The target was a thioesterase domain-containing protein, possibly a single domain of it. The site lay along its N-terminal helix and extended to a neighbouring strand, the end of a second helix and the adjoining loops.

Target sequence: MDDYKEKILKVCNESSKNTLMQTLEIDYVDIGEDFLVGRMPVSPKVHQPDGVLHGGATVALAESVGSMASYIFMDAEKLFVRGIEISANHVKSVKEGYVYARASFLHKGRTTQLWEIKITDEEKNLISICKLTTVALPRK

The starting binder was a nanobody (VHH): EVQLVESGGGLVQPGRSLTLSCAASGFKFSSYVHGWYRQAPGKQRELVAAIKGSIRVSADSVKGRFTISRDNAKNSIYLQMNSLRPEDTALYYCAAGRLKDNTDYWGQGTQVTVSS

Folding the sequences together gives this model.
């Protein structure tokens, strides 16, 4: 009857206005029962001096998608969810096109969650692997 | 057995408020998108609002006036309807579905009538 995915992604993308996600042109492009996908264009704006995607920009994409996923998939009305650590291993350079971040749970505890964020290029080659640790505490 | 049971409908005057409730059972509540649909006489059923996790969507016609919420501990979904208008008159259905599919489950509906 209705495609909930399309409507939910629209809301997620509308929340990016006047944020870092707008500045980096991050779009949320897919969502499933327990994963979220965002993408970011690769252009000179996010290059490091050698003319390839800056590893820090990749981490900003990963953090953004992981944080939005935690907002969606944890009960944010009753829980305060905060990222406390992010790590990244960069394994391939990219000069142009889009990179895609797919965030999903590796561990979903009541208090502590571990997120896997795989960064891929348009051909689905692994660019970076990131992990985000979040903590969920009852709201005051 | 899957059940979605709506309550809280009734007759109200324009400008007033009403809260609809929906009790769900028989499925994994937190895994679904939950929503409210409405159908006015002679019109197609339309989405009013939906919620997945903490993300809410709503129809443009009710944006700013209607708010969907959920309580996972009670397996319940709510629709707060403020500033009601005659054009909000409809049979309101609680619904649940998965992201890839159309709505999987429907309640029987609760009537809301907004009239002077």
């Amino acid at each position: 009857m209705d495609d909930y995915k399309e409507k939910i992604l629209k809301v997620c993308n509308e929340s990016s206005k006047n944020t870092l996600m707008q500045t980096l042109e991050i779009d949320y492009v897919d969502i499933g029962e327990d994963f979220l996908v965002g993408r970011m264009p690769v252009s000179p704006k996010v290059h490091q001096p050698d003319g390839v995607l800056h590893g820090g920009a990749t981490v900003a994409l990963a953090e953004s998608v992981g944080s939005m996923a935690s907002y969606i998939f944890m009960d944010a009305e009753k829980l305060f969810v905060r990222g406390i650590e992010i790590s990244a291993n960069h394994v391939k350079s990219v000069k142009e096109g889009y990179v895609y971040a797919r965030a999903s749970f590796l561990h979903k505890g009541r208090t502590t969650q571990l997120w896997e964020i795989k960064i891929t290029d348009e051909e689905k080659n692994l660019i970076s692997i990131c992990k985000l640790t979040t903590v969920a505490l009852p709201r005051k | 057995e899957v059940q979605l049971v709506e309550s809280g409908g009734g007759l109200v005057q324009p400008g007033r408020s009403l809260t609809l409730s929906c009790a769900a059972s028989g499925f994994k509540f937190s895994s679904y998108v939950h929503g409210w649909y409405r159908q006015a006489p002679g019109k197609q059923r339309e989405l009013v609002a939906a919620i997945k996790g903490s993300i809410r969507v709503s129809a443009d016609s009710v944006k700013g006036r209607f708010t969907i919420s959920r309580d996972n501990a009670k397996n319940s979904i709510y629709l707060q309807m403020n500033s009601l208008r005659p054009e909000d008159t409809a049979l309101y259905y609680c619904a649940a579905g998965r992201l890839k599919d159309n709505t999987d489950y429907w309640g029987q509906g609760t009537q809301v009538t907004v009239s002077s």

All structures and effects on binding described here were computed with a model, and none was measured. Numbering runs sequentially along each chain and follows no antibody scheme. Every trial mutated the parent, meaning the best nanobody up to that point.

Trial 1 made L99->F and K100->E in CDR3. L99 had rested against target K5, I31 and G32, while K100 had no lasting contact. The pair gave a predicted gain and became the parent. F99 kept the leucine's partners and added target Y4 and I8, suggesting that the ring filled this largely hydrophobic patch more completely. E100 sat against the like-charged target E33, so the phenylalanine seemed the likelier contributor, although the two mutations were not separated.

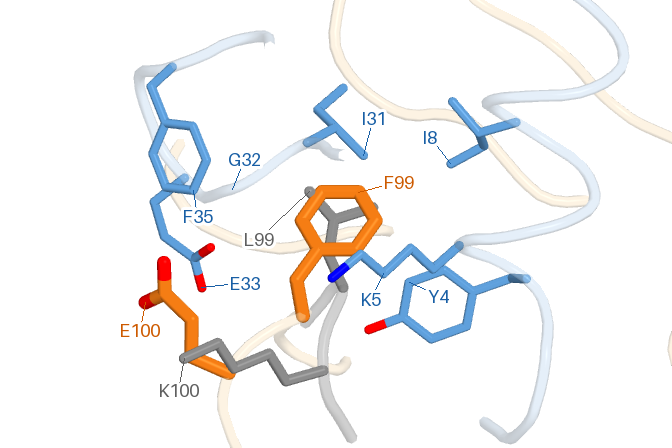
L99->F and K100->E near target Y4, K5, I8, I31 and E33, with old side chains gray, new ones orange and target residues blue. The close-ups each come from a single predicted structure, whose polar contacts are dashed; only those that persist from model to model count as bonds in the text.

Trial 2 combined G35->F in CDR1, R56->D in CDR2 and D104->Y in CDR3. G35 had grazed target M1, R56 had formed a salt bridge with target E77, and D104 had lain against M1, hydrogen bonding to its backbone. Predicted binding was essentially unchanged, and the parent stayed. The new phenylalanine leaned on target Y4 and the tyrosine hydrogen bonded to it, perhaps offsetting the lost salt bridge and M1 contacts.

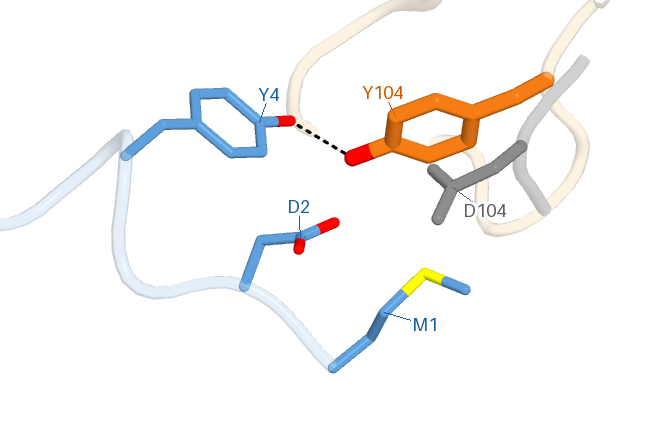
D104->Y beside target M1, D2 and Y4.

Trial 3 tried G53->R in CDR2, where the glycine had only brushed target I72. The result was a large predicted loss. R53 met target F73 and hydrogen bonded to its backbone, but it also brought a positive charge near target K108, and binder I55 lost contact with target V11. Repulsion and disturbed packing may have outweighed the new bond.

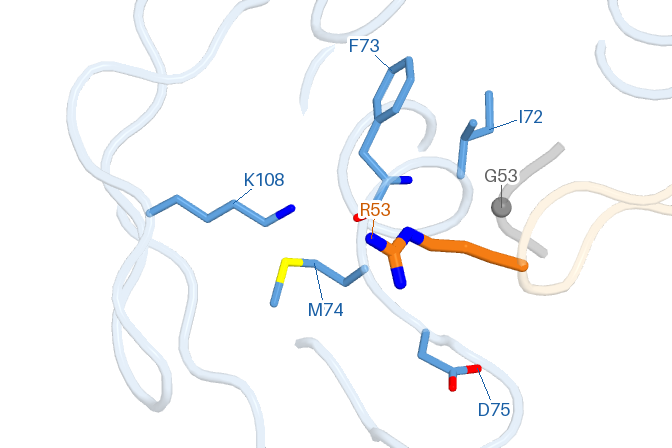
G53->R with target I72, F73 and K108.

Trial 4 introduced G53->E and S54->D in CDR2, with R98->K in CDR3. G53 had lain at the edge of target I72, and S54 had hydrogen bonded to the target backbone at Y71, I72, M74 and A76. R98 had made a backbone hydrogen bond to target Y4 and a salt bridge with target E33. The set was predicted to impair binding severely, and the nanobody could not be placed reliably. Two carboxylates facing backbone carbonyls could have been unfavourable, but no single mutation could be blamed.

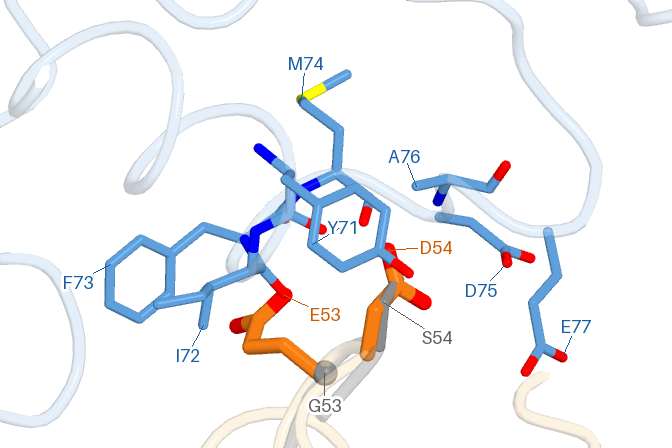
S54->D and G53->E laid onto the parent's pose, beside target Y71 through E77.

Trial 5 paired A96->V with F99->R in CDR3. A96 had scarcely reached target M1, whereas F99 had nestled among target Y4, K5, I8, I31 and G32. A predicted loss followed. V96 remained marginal, while R99 gave up the ring's packing and approached the like-charged target K5, probably the more costly change.

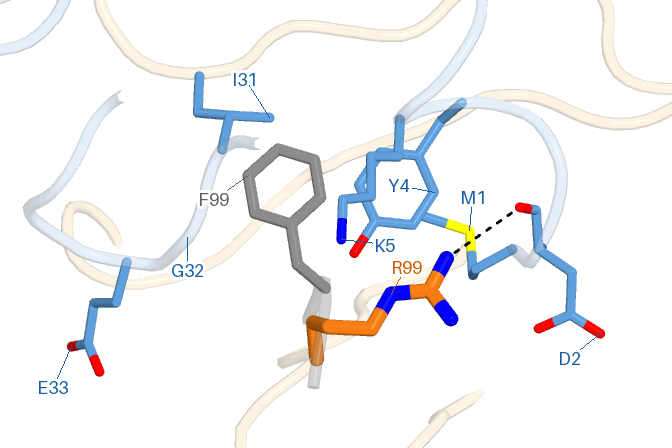
F99->R near target Y4, K5, I31 and E33.

Trial 6 put F99->R together with H34->L in CDR1, replacing the same ring and a histidine that had just skimmed target M1. This time the predicted loss was large, and no dependable pose emerged. Removing the ring again seemed a likely cause, though the contacts did not explain why this pairing fared worse.

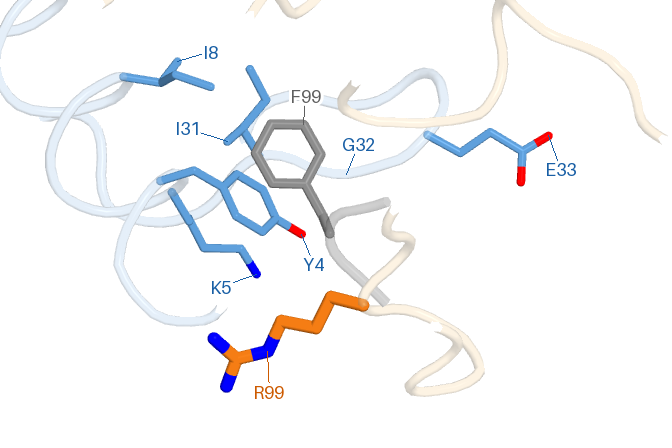
F99->R with target Y4, K5, I8 and I31.

Trial 7 made G53->Q, at the CDR2 glycine lightly touching target I72. It was predicted to improve binding and was carried forward. Q53 settled against target F73, binder S54 traded a backbone partner, target Y71, for E77, and binder F99 gained a backbone hydrogen bond to target E33. Glutamine may have offered arginine's reach without its charge. Binder I55 again lost target V11, so that change alone was unlikely to explain the arginine result.

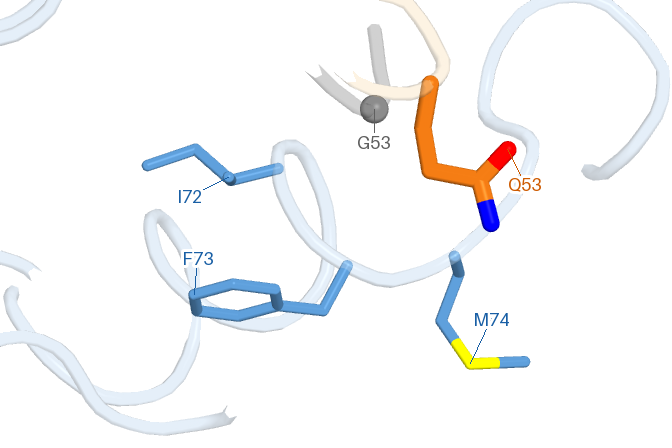
G53->Q beside target I72, F73 and M74.

Trial 8 tested Q53->V, exchanging the side chain that had rested on target F73. This produced a predicted loss, so glutamine stayed. Valine made only glancing contact with target I72, M74 and D75, and was probably too short to reach the aromatic ring.

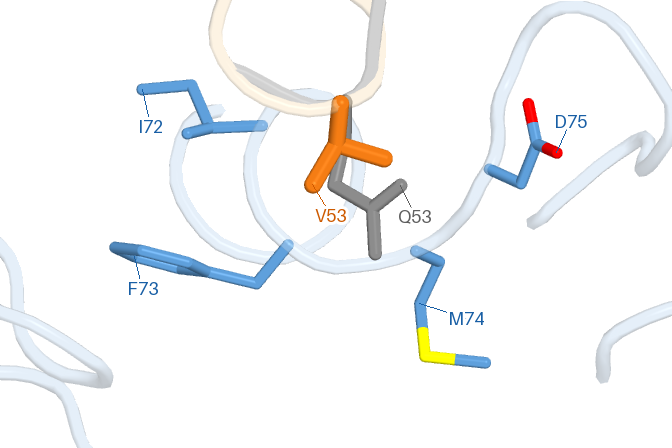
Q53->V alongside target I72, F73, M74 and D75.

Trial 9 brought G97->Y and T103->R into CDR3. G97 had been in faint contact with target M1 and Y4, and T103 had no consistent partner. Together they were predicted to impair binding greatly, leaving no trustworthy pose. A tyrosine might have crowded the target's N terminus or distorted the binder loop, but this trial could not distinguish the two mutations.

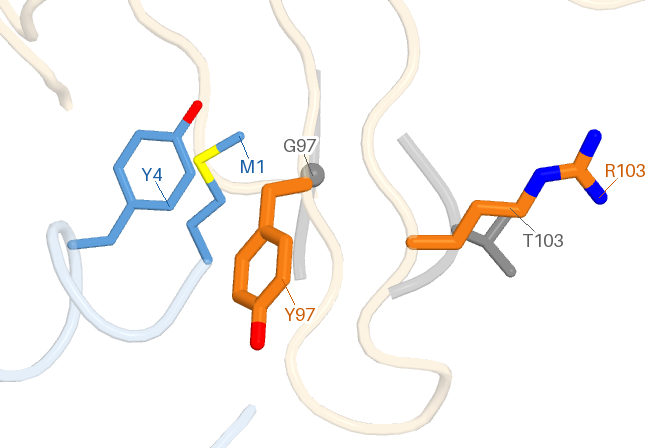
G97->Y and T103->R with target M1 and Y4.

Trial 10 made V57->T in CDR2 and R98->K in CDR3. V57 had covered K7, I8 and V11 on the target helix, while R98 had engaged target Y4 and E33. The outcome was a predicted loss. K98 preserved the backbone hydrogen bond and salt bridge but no longer packed against E33, and T57 retained only K7. A hydroxyl probably suited the aliphatic helix face less well than a methyl, although either mutation could have contributed.

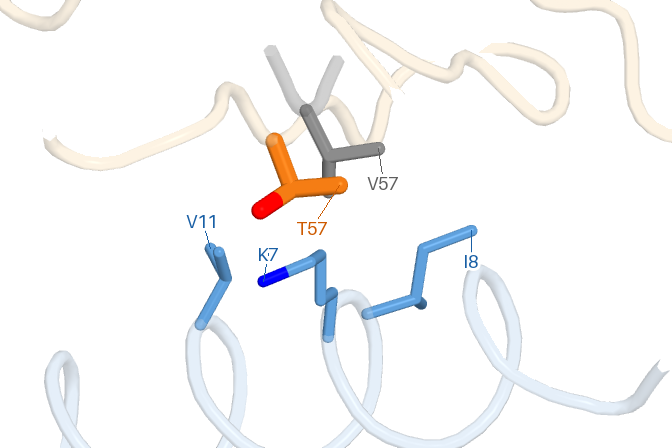
V57->T facing target K7, I8 and V11.

Trial 11 took G97->Y alone, at the glycine bordering target M1 and Y4. It gave a large predicted loss, again without a reliable pose. The tyrosine was therefore sufficient to do the damage, presumably because this position had little room or needed glycine's backbone freedom.

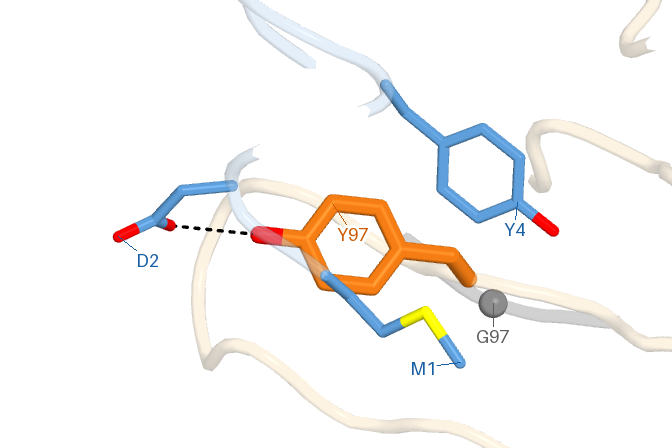
G97->Y near target M1, D2 and Y4.

Trial 12 made F99->S, where the ring had contacted target Y4, K5, I8 and I31 through E33. This single mutation was predicted to impair binding sharply, and the complex could not be modelled with confidence. Serine was probably too small and polar to fill the space between the target's helix and strand.

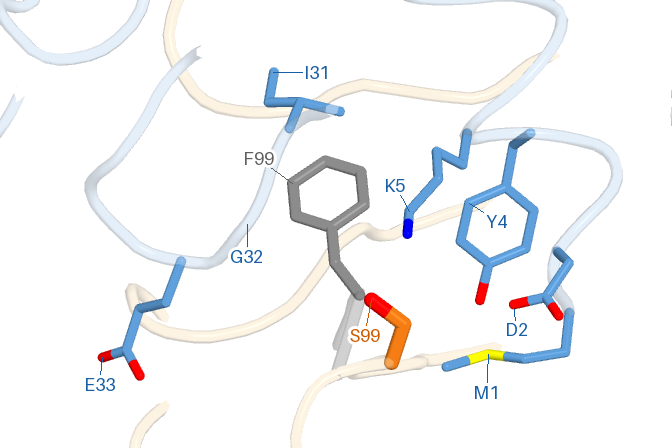
F99->S with target Y4, K5, I31 and E33.

Trial 13 changed CDR2 with K52->F, S54->A and R56->T. K52 had touched target F73, S54 had hydrogen bonded to the backbone of target A76 and E77, and R56 had paired with E77. The combination brought a predicted gain and became the parent. F52 spanned target I8, I31, E33 and F73, while A54 tucked against target Y71 and I72, with a backbone-to-backbone hydrogen bond to I72. T56 merely grazed target V11. Broader hydrophobic packing apparently more than repaid the lost polar contacts, though the credit belonged to the set.

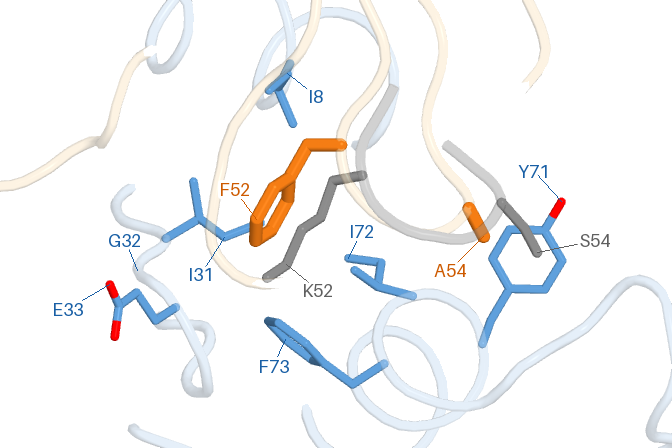
K52->F and S54->A among target I8, I31, Y71, I72 and F73.

Trial 14 placed A95->F and A96->Y at the start of CDR3. Both alanines had lightly touched target M1, and A95 also target Y4. Predicted binding hardly moved, and the parent was retained. F95 rested on Y4 and Y96 found no stable partner. The added packing may have been cancelled by losses elsewhere, including binder A50 against target Y4 and binder F52 against target I8.

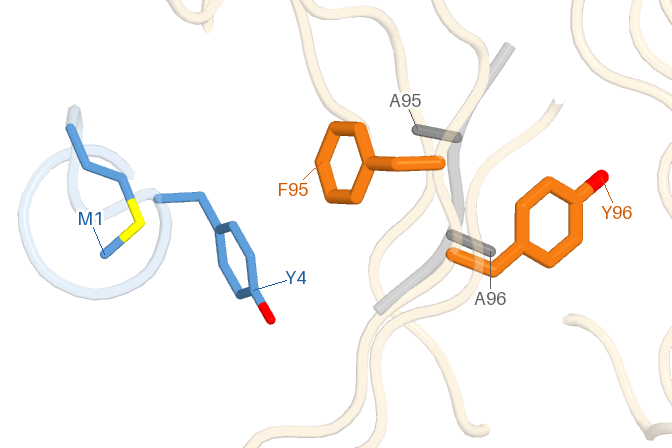
A95->F and A96->Y beside target M1 and Y4.

Trial 15 made F52->T, replacing the ring that had bridged target I8, I31, E33 and F73. The predicted loss was large. Threonine held only I8, binder Q53 lost target I72 and F73, and binder A54 lost its backbone hydrogen bond. The ring thus seemed both to supply contacts and to position the neighbouring CDR2 residues.

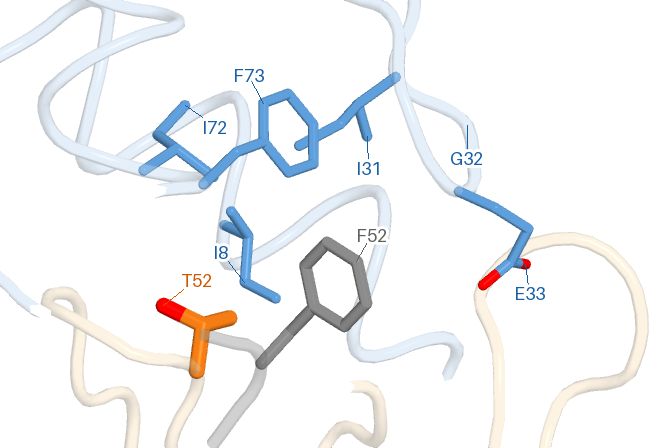
F52->T with target I8, I31, E33 and F73.

Trial 16 combined K28->P and S31->T in CDR1 with T103->R in CDR3. Of these, only S31 had even a slight regular contact, with target E33. The set was predicted to be about neutral and was not kept. T31 still just brushed E33, and P28 and R103 had no steady partners, as might be expected of peripheral positions.

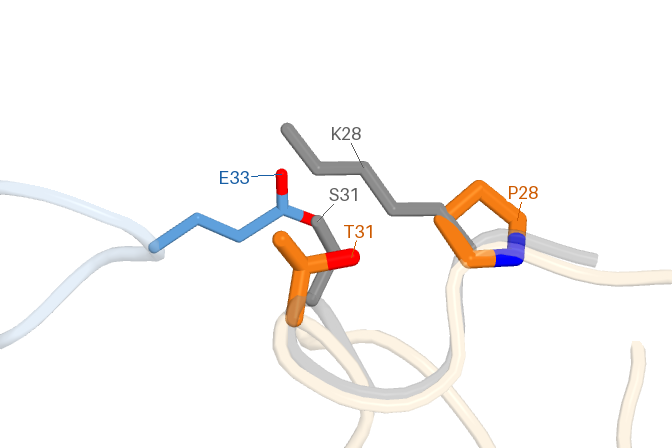
S31->T and K28->P with target E33.

Trial 17 joined A96->W to F99->D in CDR3. A96 had skirted target M1, and F99 had occupied its patch around target Y4, I8 and I31. The pair was predicted to impair binding heavily. W96 stayed marginal, while D99 formed a salt bridge with target K5 but lost the ring's other contacts. A complementary charge apparently could not replace that packing, although the bulky tryptophan may also have played a part.

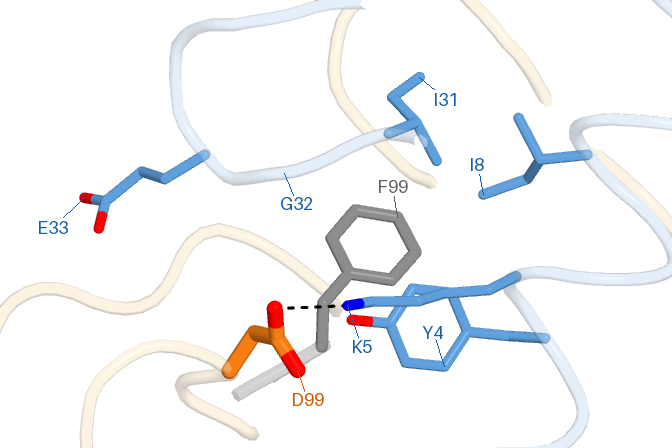
F99->D near target Y4, K5, I8 and I31.

The best design overall came from trial 13 and carried K52->F, G53->Q, S54->A, R56->T, L99->F and K100->E. It represented a large predicted gain over the start, with an interface modelled at moderate confidence.

Final sequence: EVQLVESGGGLVQPGRSLTLSCAASGFKFSSYVHGWYRQAPGKQRELVAAIFQAITVSADSVKGRFTISRDNAKNSIYLQMNSLRPEDTALYYCAAGRFEDNTDYWGQGTQVTVSS

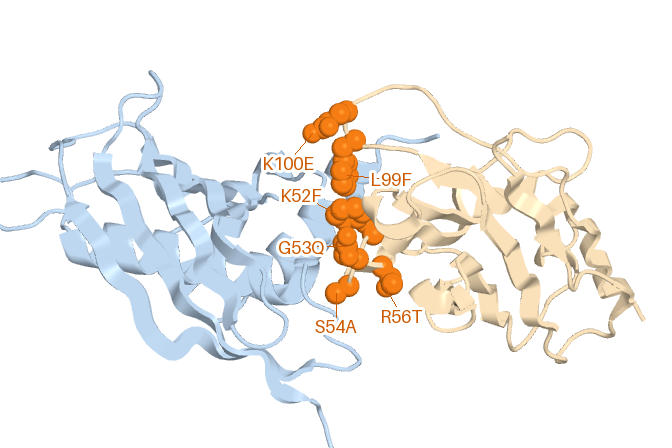
The whole final complex, with the target pale blue, the binder pale orange and side chains that differ from the start as orange spheres.

Above all, the predictions favoured phenylalanines at binder positions 52 and 99. Both rings met target I8 and I31, with F52 extending to target F73 and F99 to target Y4 and K5. Around them, the preferred CDR2 had a long, neutral glutamine at 53 to reach F73, a small alanine at 54 beside target Y71 and I72, and aliphatic I55 and V57 along the N-terminal helix. Binder R98 supplied a salt bridge to target E33. Binder V33, L47, A50 and W106 completed the packing on the target's N-terminal segment, although they were never varied.

The predictions argued against small polar residues at 52 or 99, arginine or valine at 53, and tyrosine in place of G97. From combined mutations only, they also disfavoured either charge at 99, acids at 53 and 54, and threonine at 57 together with lysine at 98. The salt bridge from position 56 appeared dispensable, and extra aromatic rings near target M1 and Y4 brought no net predicted gain. What the models favoured on this target was close hydrophobic packing across its two helices and the neighbouring strand.